Gripping a greasy, positively charged face of initiation factor IF-3

How does a small protein hold a surface that is oily in one place and crowded with positive charge in the next? That is the problem posed by this face of translation initiation factor IF-3 from the Parcubacteria group, a protein that helps bacteria begin translation. Its strands offer hydrophobic side chains, while the neighbouring loop is rich in lysine and arginine. A binder has to bury oily surface here without leaving all that charge unanswered.

The target chain, numbered from its first residue: MRNNRRYKPKIVGKKYRINNWIRSPKVNVINEEGQQLGVLTIQEAMDLATKAGLDLVEVSPIADPPVCRIMDYGKFQYQQNRSQQKKSKKVEIKGVRLSFKIGQHDLSVKQKQVCKFLEQGHKVKIELRLRGRERAFKDRAKELMHQFIQDLGENYKVDKPLSQQGSLITTIITKNN

The starting binder, a 76-residue minibinder, numbered the same way: SRKKKIKKVIKILIKMFFQYLPDDVTYNIANFIEERDGDLDDDDIEQIKEYIEENIDDFDEERQKFYKEILKILSE

A model of the two together, with the target as the first chain:
């Protein structure tokens, strides 16, 4: 089964609206010194930014009215780009938990979640904790985990084999190269 | 309810916009929610959680507290 039909738009970078690109007639303004000036008309806010020799930047699209800051946008962008370049791409180990009594629908939801993390380049730690009477059925729990992994498909492999510590059964899965 | 969860997250994001100089993580999450009019499915919620988890180590302790609270709400 190919994952092409399940591709969804990721959270992507958006350009800030600045100055004349701001569409709201009123905005909640924070000045260059960090003081909240309250709600102003867009013209009042622009006049303040112009007087300070700075930009009006819409920093909160979801607030009503939007939050805007008076600041040097060029300097801000330069600083953000340096911060972005410093970030290395991180491979993390993401956790996904199963229950012993997991139903078929919830099982498929968990499988989707595991595949999503793996396609993002992460490793996935799959955990199953046995509770109460379930502790007597560790062989069935391991069987459930083996079947779960097998149902992920052939593009994934076990990085760390199933291990058990007390009532917790774990494995780590990674994407095949 | 999911709508109630998303309203709580929006309130936290707005607090962050007032309290801090903007960062791309907060801004991009807010745009993602706004583009969907706050109507997020389970895959959308997981994308927000993953995005936060990918970036949270780059923030100071105080911002990390806000992001951890968002993660907690989205995991309820």
């Amino acid at each position: 089964m190919r994952n092409n039909r399940r591709y969804k738009p990721k959270i992507v970078g958006k350009k800030y609206r600045i100055n004349n690109w701001i569409r709201s007639p009123k905005v909640n303004v924070i000045n260059e010194e960090g003081q909240q000036l309250g709600v102003l008309t867009i013209q009042e806010a622009m006049d303040l930014a112009t007087k300070a020799g700075l930009d009006l930047v819409e920093v909160s699209p979801i607030a009503d009215p939007p939050v805007c800051r008076i600041m040097d946008y060029g300097k801000f962008q330069y600083q953000q780009n340096r911060s972005q370049q410093k970030k290395s791409k991180k491979v993390e180990i993401k956790g996904v938990r199963l229950s012993f009594k997991i139903g078929q629908h919830d099982l498929s939801v968990k499988q989707k979640q595991v595949c999503k993390f793996l396609e993002q380049g992460h490793k996935v730690k799959i955990e199953l904790r046995l509770r109460g009477r379930e502790r007597a059925f560790k062989d069935r729990a391991k069987e459930l985990m083996h079947q779960f992994i097998q149902d992920l498909g052939e593009n994934y492999k076990v990085d760390k084999p199933l291990s058990q510590q007390g009532s917790l059964i774990t494995t780590i899965i990674t994407k095949n190269n | 309810s999911r709508k109630k969860k998303i309203k709580k997250v929006i309130k936290i994001l707005i607090k962050m916009f007032f309290q801090y100089l903007p960062d791309d993580v907060t801004y991009n999450i807010a745009n993602f929610i706004e583009e969907r009019d706050g109507d997020l499915d389970d895959d959308d919620i997981e994308q927000i959680k993953e995005y936060i988890e990918e970036n949270i180590d780059d923030f100071d302790e105080e911002r990390q507290k806000f992001y951890k609270e968002i993660l907690k709400i989205l995991s309820e």

In the modelled complex, binder helix 1 lies against the target's strands, around V59, I62 and V67. Helix 2 crosses the target's K14–R17 loop and P61. Helix 3 runs beside target residues K8–I11 and reaches K87. Every structure and outcome here is a model's prediction, and experiments could show something different. Each trial is compared with the incumbent, the best design so far.

What happens if two acidic residues of helix 2 and one of helix 3 go at once, as D24→L + E35→P + D43→S? In the starting design D24 hydrogen-bonds to target Y16 and Q80, E35 forms a salt bridge with K14, and D43 does the same with K8. The triple edit underperforms in silico, and the incumbent stays. The model finds no placement it trusts for the new side chains, so there are no contacts to read. All three edits remove negative charge facing a basic target, and proline often disturbs a helix, but the trial cannot divide the blame.

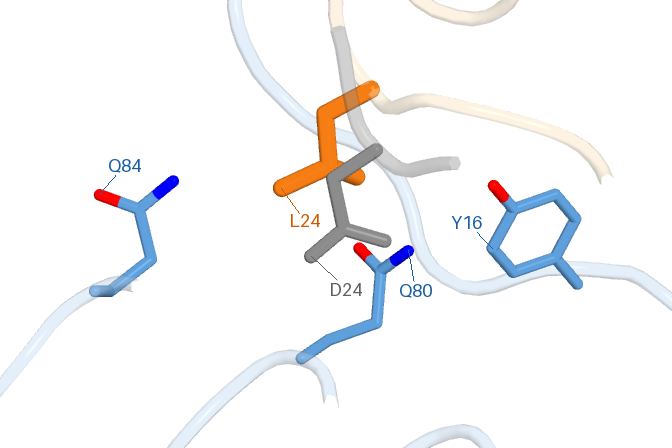
Close-up of D24→L, with the old side chain gray, the new one orange and target residues Y16, Q80 and Q84 blue. Only one of the repeated predictions is pictured each time, with dashes for its possible hydrogen bonds; the text follows the consensus of the predictions, so the two can differ.

Does a longer amide help in the middle of helix 2? The edit is N31→Q, at a position where N31 lies against target K14 and P61. In silico, this one underperforms the incumbent, which is kept. Q31 still meets K14 but loses P61. Nearby, Y27 no longer touches K14 and N28 gives up its hydrogen bond to the K14 backbone, while E34 gains a salt bridge with R17. Perhaps the longer polar chain is a poor match for the proline.

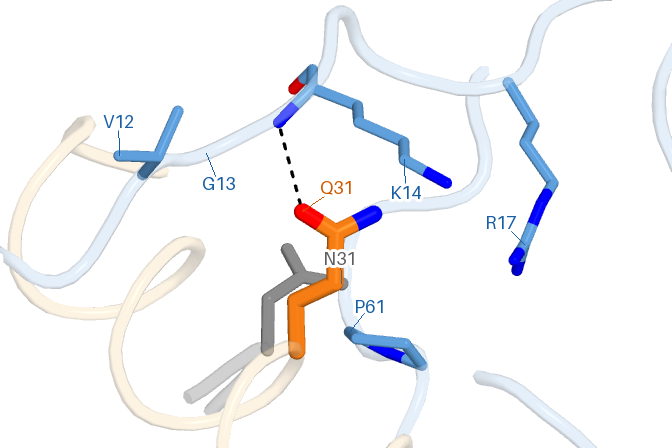
Close-up of N31→Q, with target residues V12, G13, K14, R17 and P61.

Can a small residue facing the oily patch become a charged one? A30, in helix 2, rests on target P61 and I62, and the edit is A30→E. The result is a draw in silico, so the incumbent remains. E30 keeps both contacts and adds a hydrogen bond to S60, but L13, I14 and F17 of helix 1 all lose I62. The new polar contact may simply be paid for by the lost hydrophobic ones.

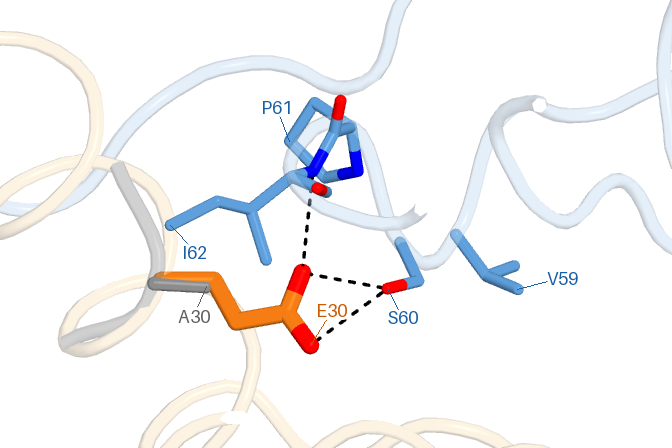
Close-up of A30→E, with target residues V59, S60, P61 and I62.

Is a large aromatic the best choice where helix 1 meets the strands? F17 covers target V59, S60 and I62, and the edit is F17→V. The valine version outperforms in silico and becomes the incumbent. V17 holds V59 and S60, trades I62 for V67, and its backbone now hydrogen-bonds to R69, a bond that F18's backbone made before. Binder I33 picks up I62. A smaller hydrophobic side chain may fit this surface more closely.

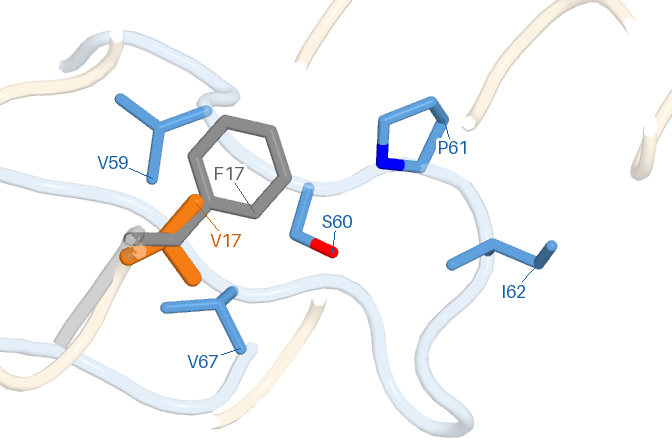
Close-up of F17→V, with target residues V59, S60, P61, I62 and V67.

What if one contact is stripped to nothing while another turns hydrophobic? The edits are F18→G + Q47→V. F18, in helix 1, packs against target N28, I30, Q36 and V67; Q47, in helix 3, hydrogen-bonds to the backbone of P9 and I11. Together they underperform in silico, and the incumbent is unchanged. G18 only grazes the strands, while V47 rests on P9, K10 and I11. Losing the phenylalanine's bulk is a plausible cause, though the pair leaves the valine's share unknown.

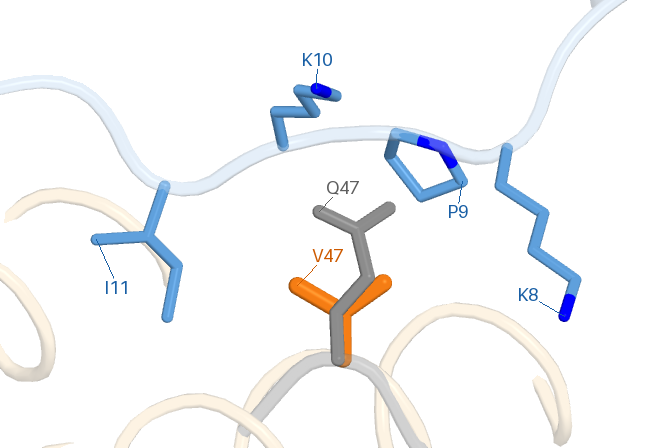
Close-up of Q47→V, with target residues K8, P9, K10 and I11.

And if Q47 is cut back further, alone, as Q47→A? The side chain at stake is the same one, bonded to the backbone of target P9 and I11. The edit outperforms in silico, and A47 is carried forward. Both hydrogen bonds vanish and D41 loses its salt bridge with K8, yet A47, F32 and D43 now all touch P9. A small nonpolar residue may let the helix's neighbours settle around the proline.

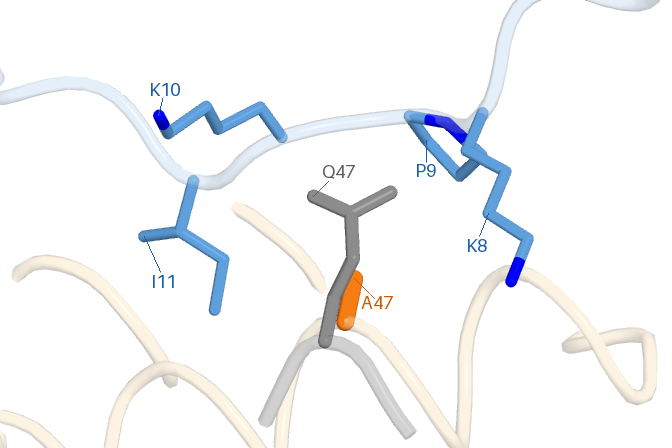
Close-up of Q47→A, with target residues K8, P9, K10 and I11.

How much can change at once across helices 2 and 3? The edits are Y27→K + A47→F + D58→V. Y27 is a hub, touching target K14, K15, Y16, V59 and P61 and hydrogen-bonding to the K15 backbone; A47 meets P9, and D58 meets K87. The triple underperforms by a wide margin in silico, and the incumbent stands. No reliable pose emerges for any of the three. Placing a lysine among target lysines invites repulsion, but the other two edits may share the damage.

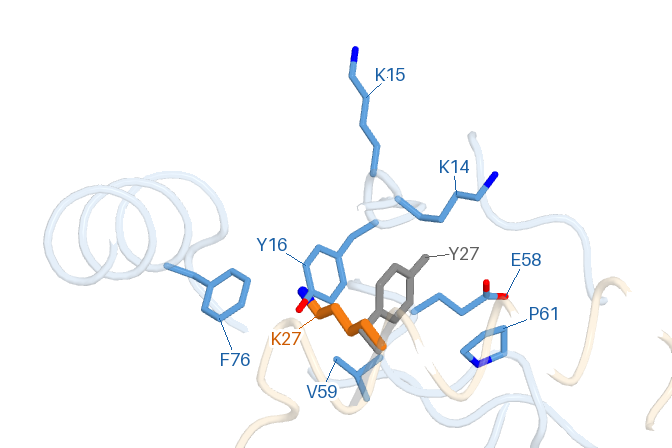
Close-up of Y27→K, laid onto the earlier design's pose, with target residues K14, K15, Y16, E58, V59, P61 and F76.

Would a small, uncharged polar residue serve at the same hub? This trial makes Y27→N by itself, setting aside the tyrosine's contacts with K14, K15, Y16, V59 and P61. It underperforms in silico, so Y27 stays. N27 keeps only Y16, along with a hydrogen bond to the K14 backbone. D24 shifts its own hydrogen bond from Y16 to Q84. The likely loss is the tyrosine's broad aromatic surface.

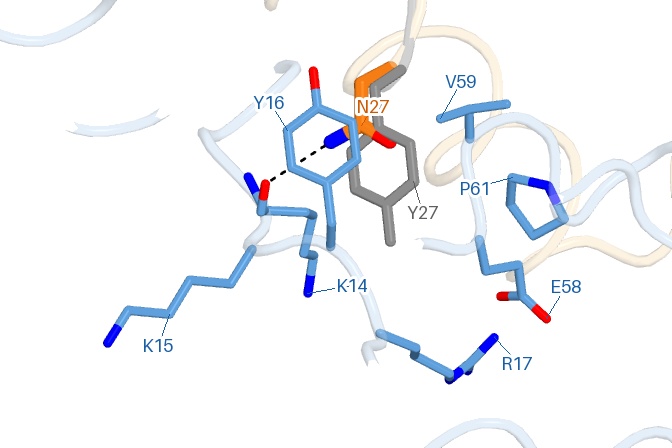
Close-up of Y27→N, with target residues K14, K15, Y16, R17, E58, V59 and P61.

Does the helix 1 contact at position 18 need an aromatic ring? F18 reaches target N28, I30, Q36 and V67, and the edit is F18→L. In silico the two designs are level, and the incumbent is retained. L18 holds only V67, while D41 gains a salt bridge with R5. The contact list alone would suggest a loss; perhaps a hydrophobic side chain of moderate size is enough here.

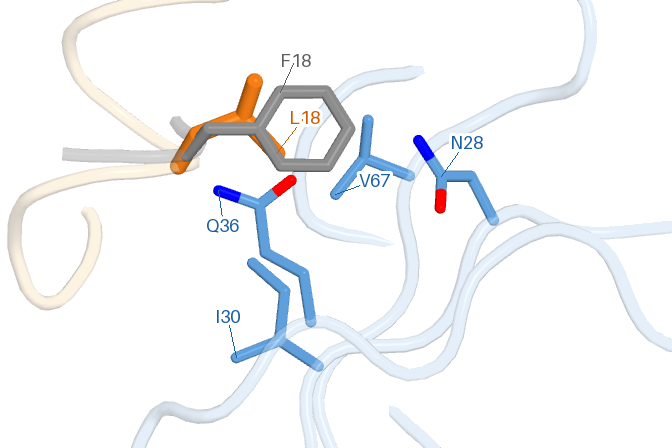
Close-up of F18→L, with target residues N28, I30, Q36 and V67.

What does a long, flexible hydrophobic chain do in helix 2? The edits are N31→M + K72→E. In the incumbent N31 touches only target K14, and K72, in helix 4, has no steady target contact. The pair outperforms in silico and becomes the incumbent. M31 spans K14, R17 and P61, and E34 gains a salt bridge with R17, while E72 still touches nothing on the target. Methionine's added oily reach is the likelier source, but K72→E was never tried apart.

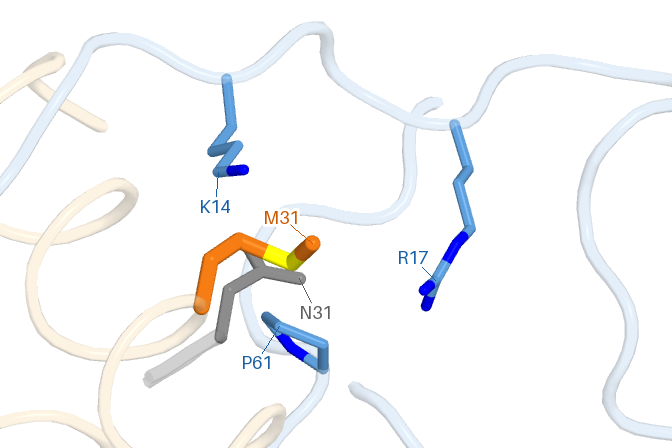
Close-up of N31→M, with target residues K14, R17 and P61.

Can an arginine replace the hub tyrosine when two other positions change too? The edits are F18→L + Y27→R + E46→I. F18 and Y27 hold the contacts described above, and E46, in helix 3, lies against target K8. In silico the trio falls far short of the incumbent, which stays. R27 keeps Y16 and a hydrogen bond to the K14 backbone, I46 has no steady contact, and A30 loses P61. Since F18→L alone was neutral in an earlier background, suspicion falls on the other two, both of which make the binder less negative.

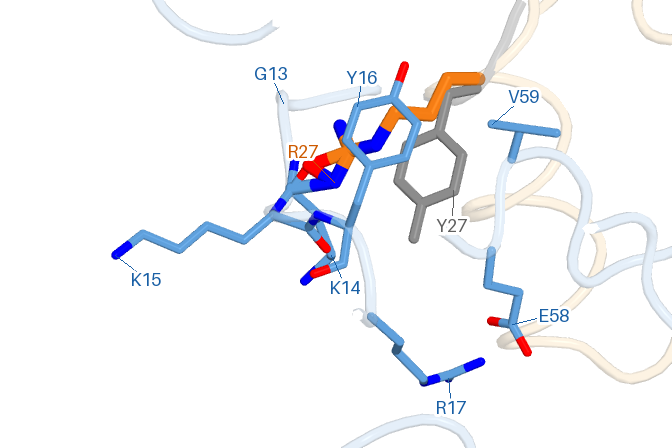
Close-up of Y27→R, with target residues G13, K14, K15, Y16, R17, E58 and V59.

Do small polar additions help? The edits are A30→S + F32→Y + K68→R. A30 rests on target P61 and I62, F32 on P9 and I11, and K68, in helix 4, has no steady target contact. The set outperforms in silico, and all three are carried forward. S30 keeps both of its contacts, Y32 keeps I11 but drops P9, and R68 still touches nothing. These contacts do not explain the gain, nor say which edit earned it.

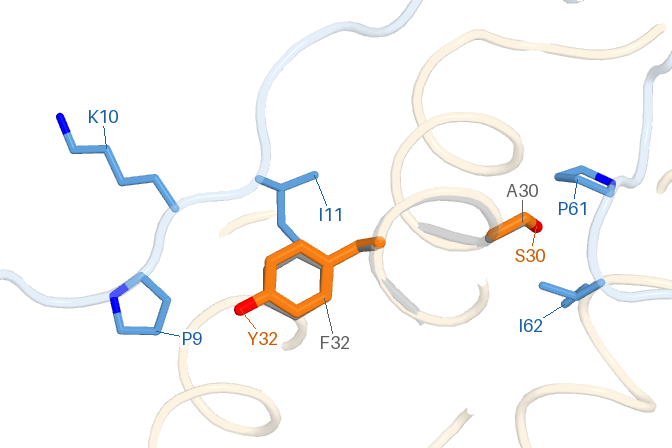
Close-up of F32→Y and A30→S, with target residues P9, K10, I11, P61 and I62.

If serine is accepted at position 30, what about a much bigger residue? The edit is S30→Y, starting from contacts with target P61 and I62. It underperforms badly in silico, and S30 remains. Y30 keeps both contacts and adds S60, including a hydrogen bond, but L13 loses I62, and the backbones of V17 and Y20 lose their hydrogen bonds to R69. The bulk probably pushes helix 1 out of its best fit.

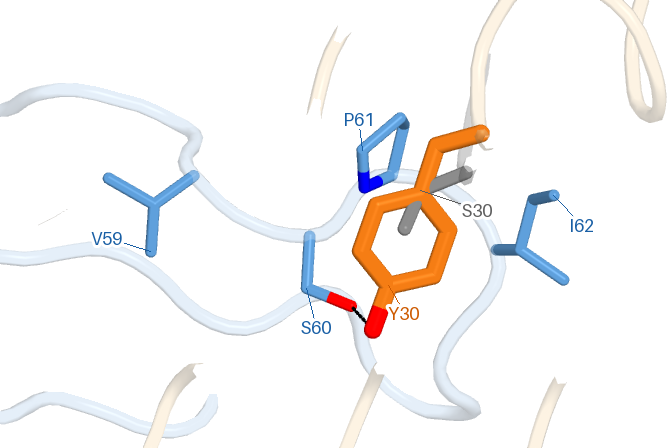
Close-up of S30→Y, with target residues V59, S60, P61 and I62.

Does E34 need its charge? In helix 2, it forms a salt bridge with target R17 and lies against P61 and I62. The edit is E34→Q. The outcome is even in silico, and the incumbent is kept. Q34 hydrogen-bonds to R17 and to the P61 backbone and keeps both packing contacts, though I33 loses I62. Hydrogen bonding may stand in for the lost charge.

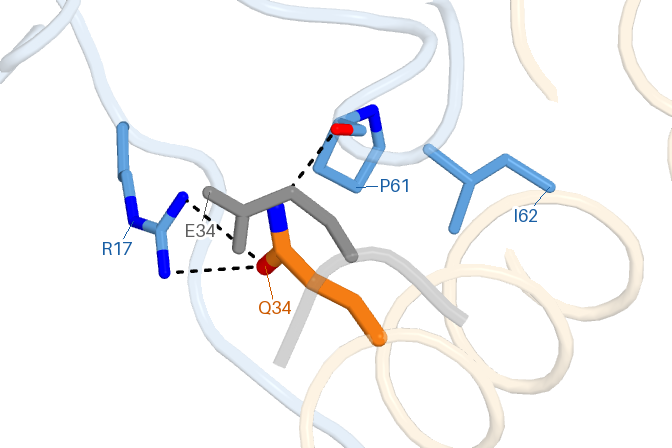
Close-up of E34→Q, with target residues R17, P61 and I62.

What does the hydroxyl of Y32 contribute? Y32 touches target I11, and the edit is Y32→F. The two are indistinguishable in silico, so Y32 stays. F32 meets I11 and regains P9. Both side chains are aromatic, and that shared character may be what counts.

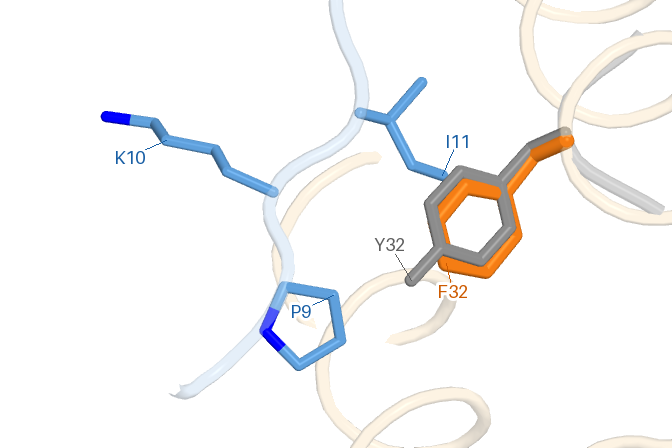
Close-up of Y32→F, with target residues P9, K10 and I11.

The best design is therefore the incumbent from the A30→S + F32→Y + K68→R trial, which far outperforms the starting design in silico. It also carries F17→V, Q47→A, N31→M and K72→E.

The best design's sequence: SRKKKIKKVIKILIKMVFQYLPDDVTYNISMYIEERDGDLDDDDIEAIKEYIEENIDDFDEERQKFYREILEILSE

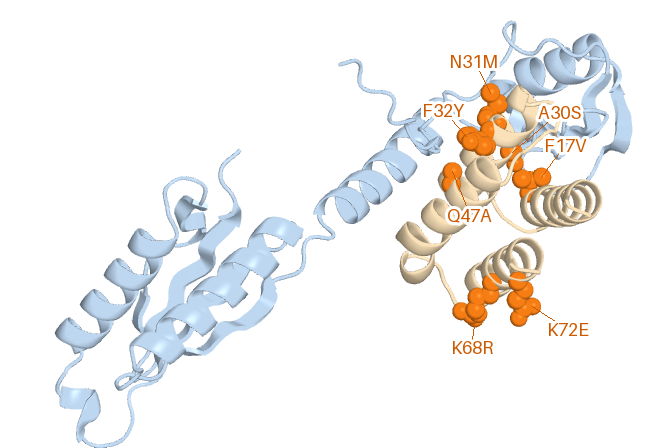
The whole complex, target pale blue and binder pale orange, with side chains that differ from the start as orange spheres.

What does this target want from a binder? The predictions favor a snug hydrophobic helix 1 against the strands: valine over phenylalanine at 17, and phenylalanine or leucine at 18, with glycine there seen only in a losing pair. Helix 2 carries the centre. Position 27 favors tyrosine: asparagine alone does worse, and lysine and arginine appear only in heavily losing combinations. Position 30 wants something small, such as alanine or serine; glutamate is tolerated, but tyrosine is costly. Position 31 seems to suit methionine, with the doubt that K72→E came along, and glutamine is worse than asparagine. An aromatic suits 32, and either glutamate or glutamine serves at 34. In helix 3, alanine is favored at 47, while valine and phenylalanine were seen only in losing combinations. Acidic residues at 24, 35, 43, 46 and 58 suit the target's lysines on paper, but their removal was tested only in groups. Above all, the predictions advise against crowding position 30 or trading away the tyrosine at 27, and they show that an added hydrogen bond does not repay a disturbed hydrophobic fit.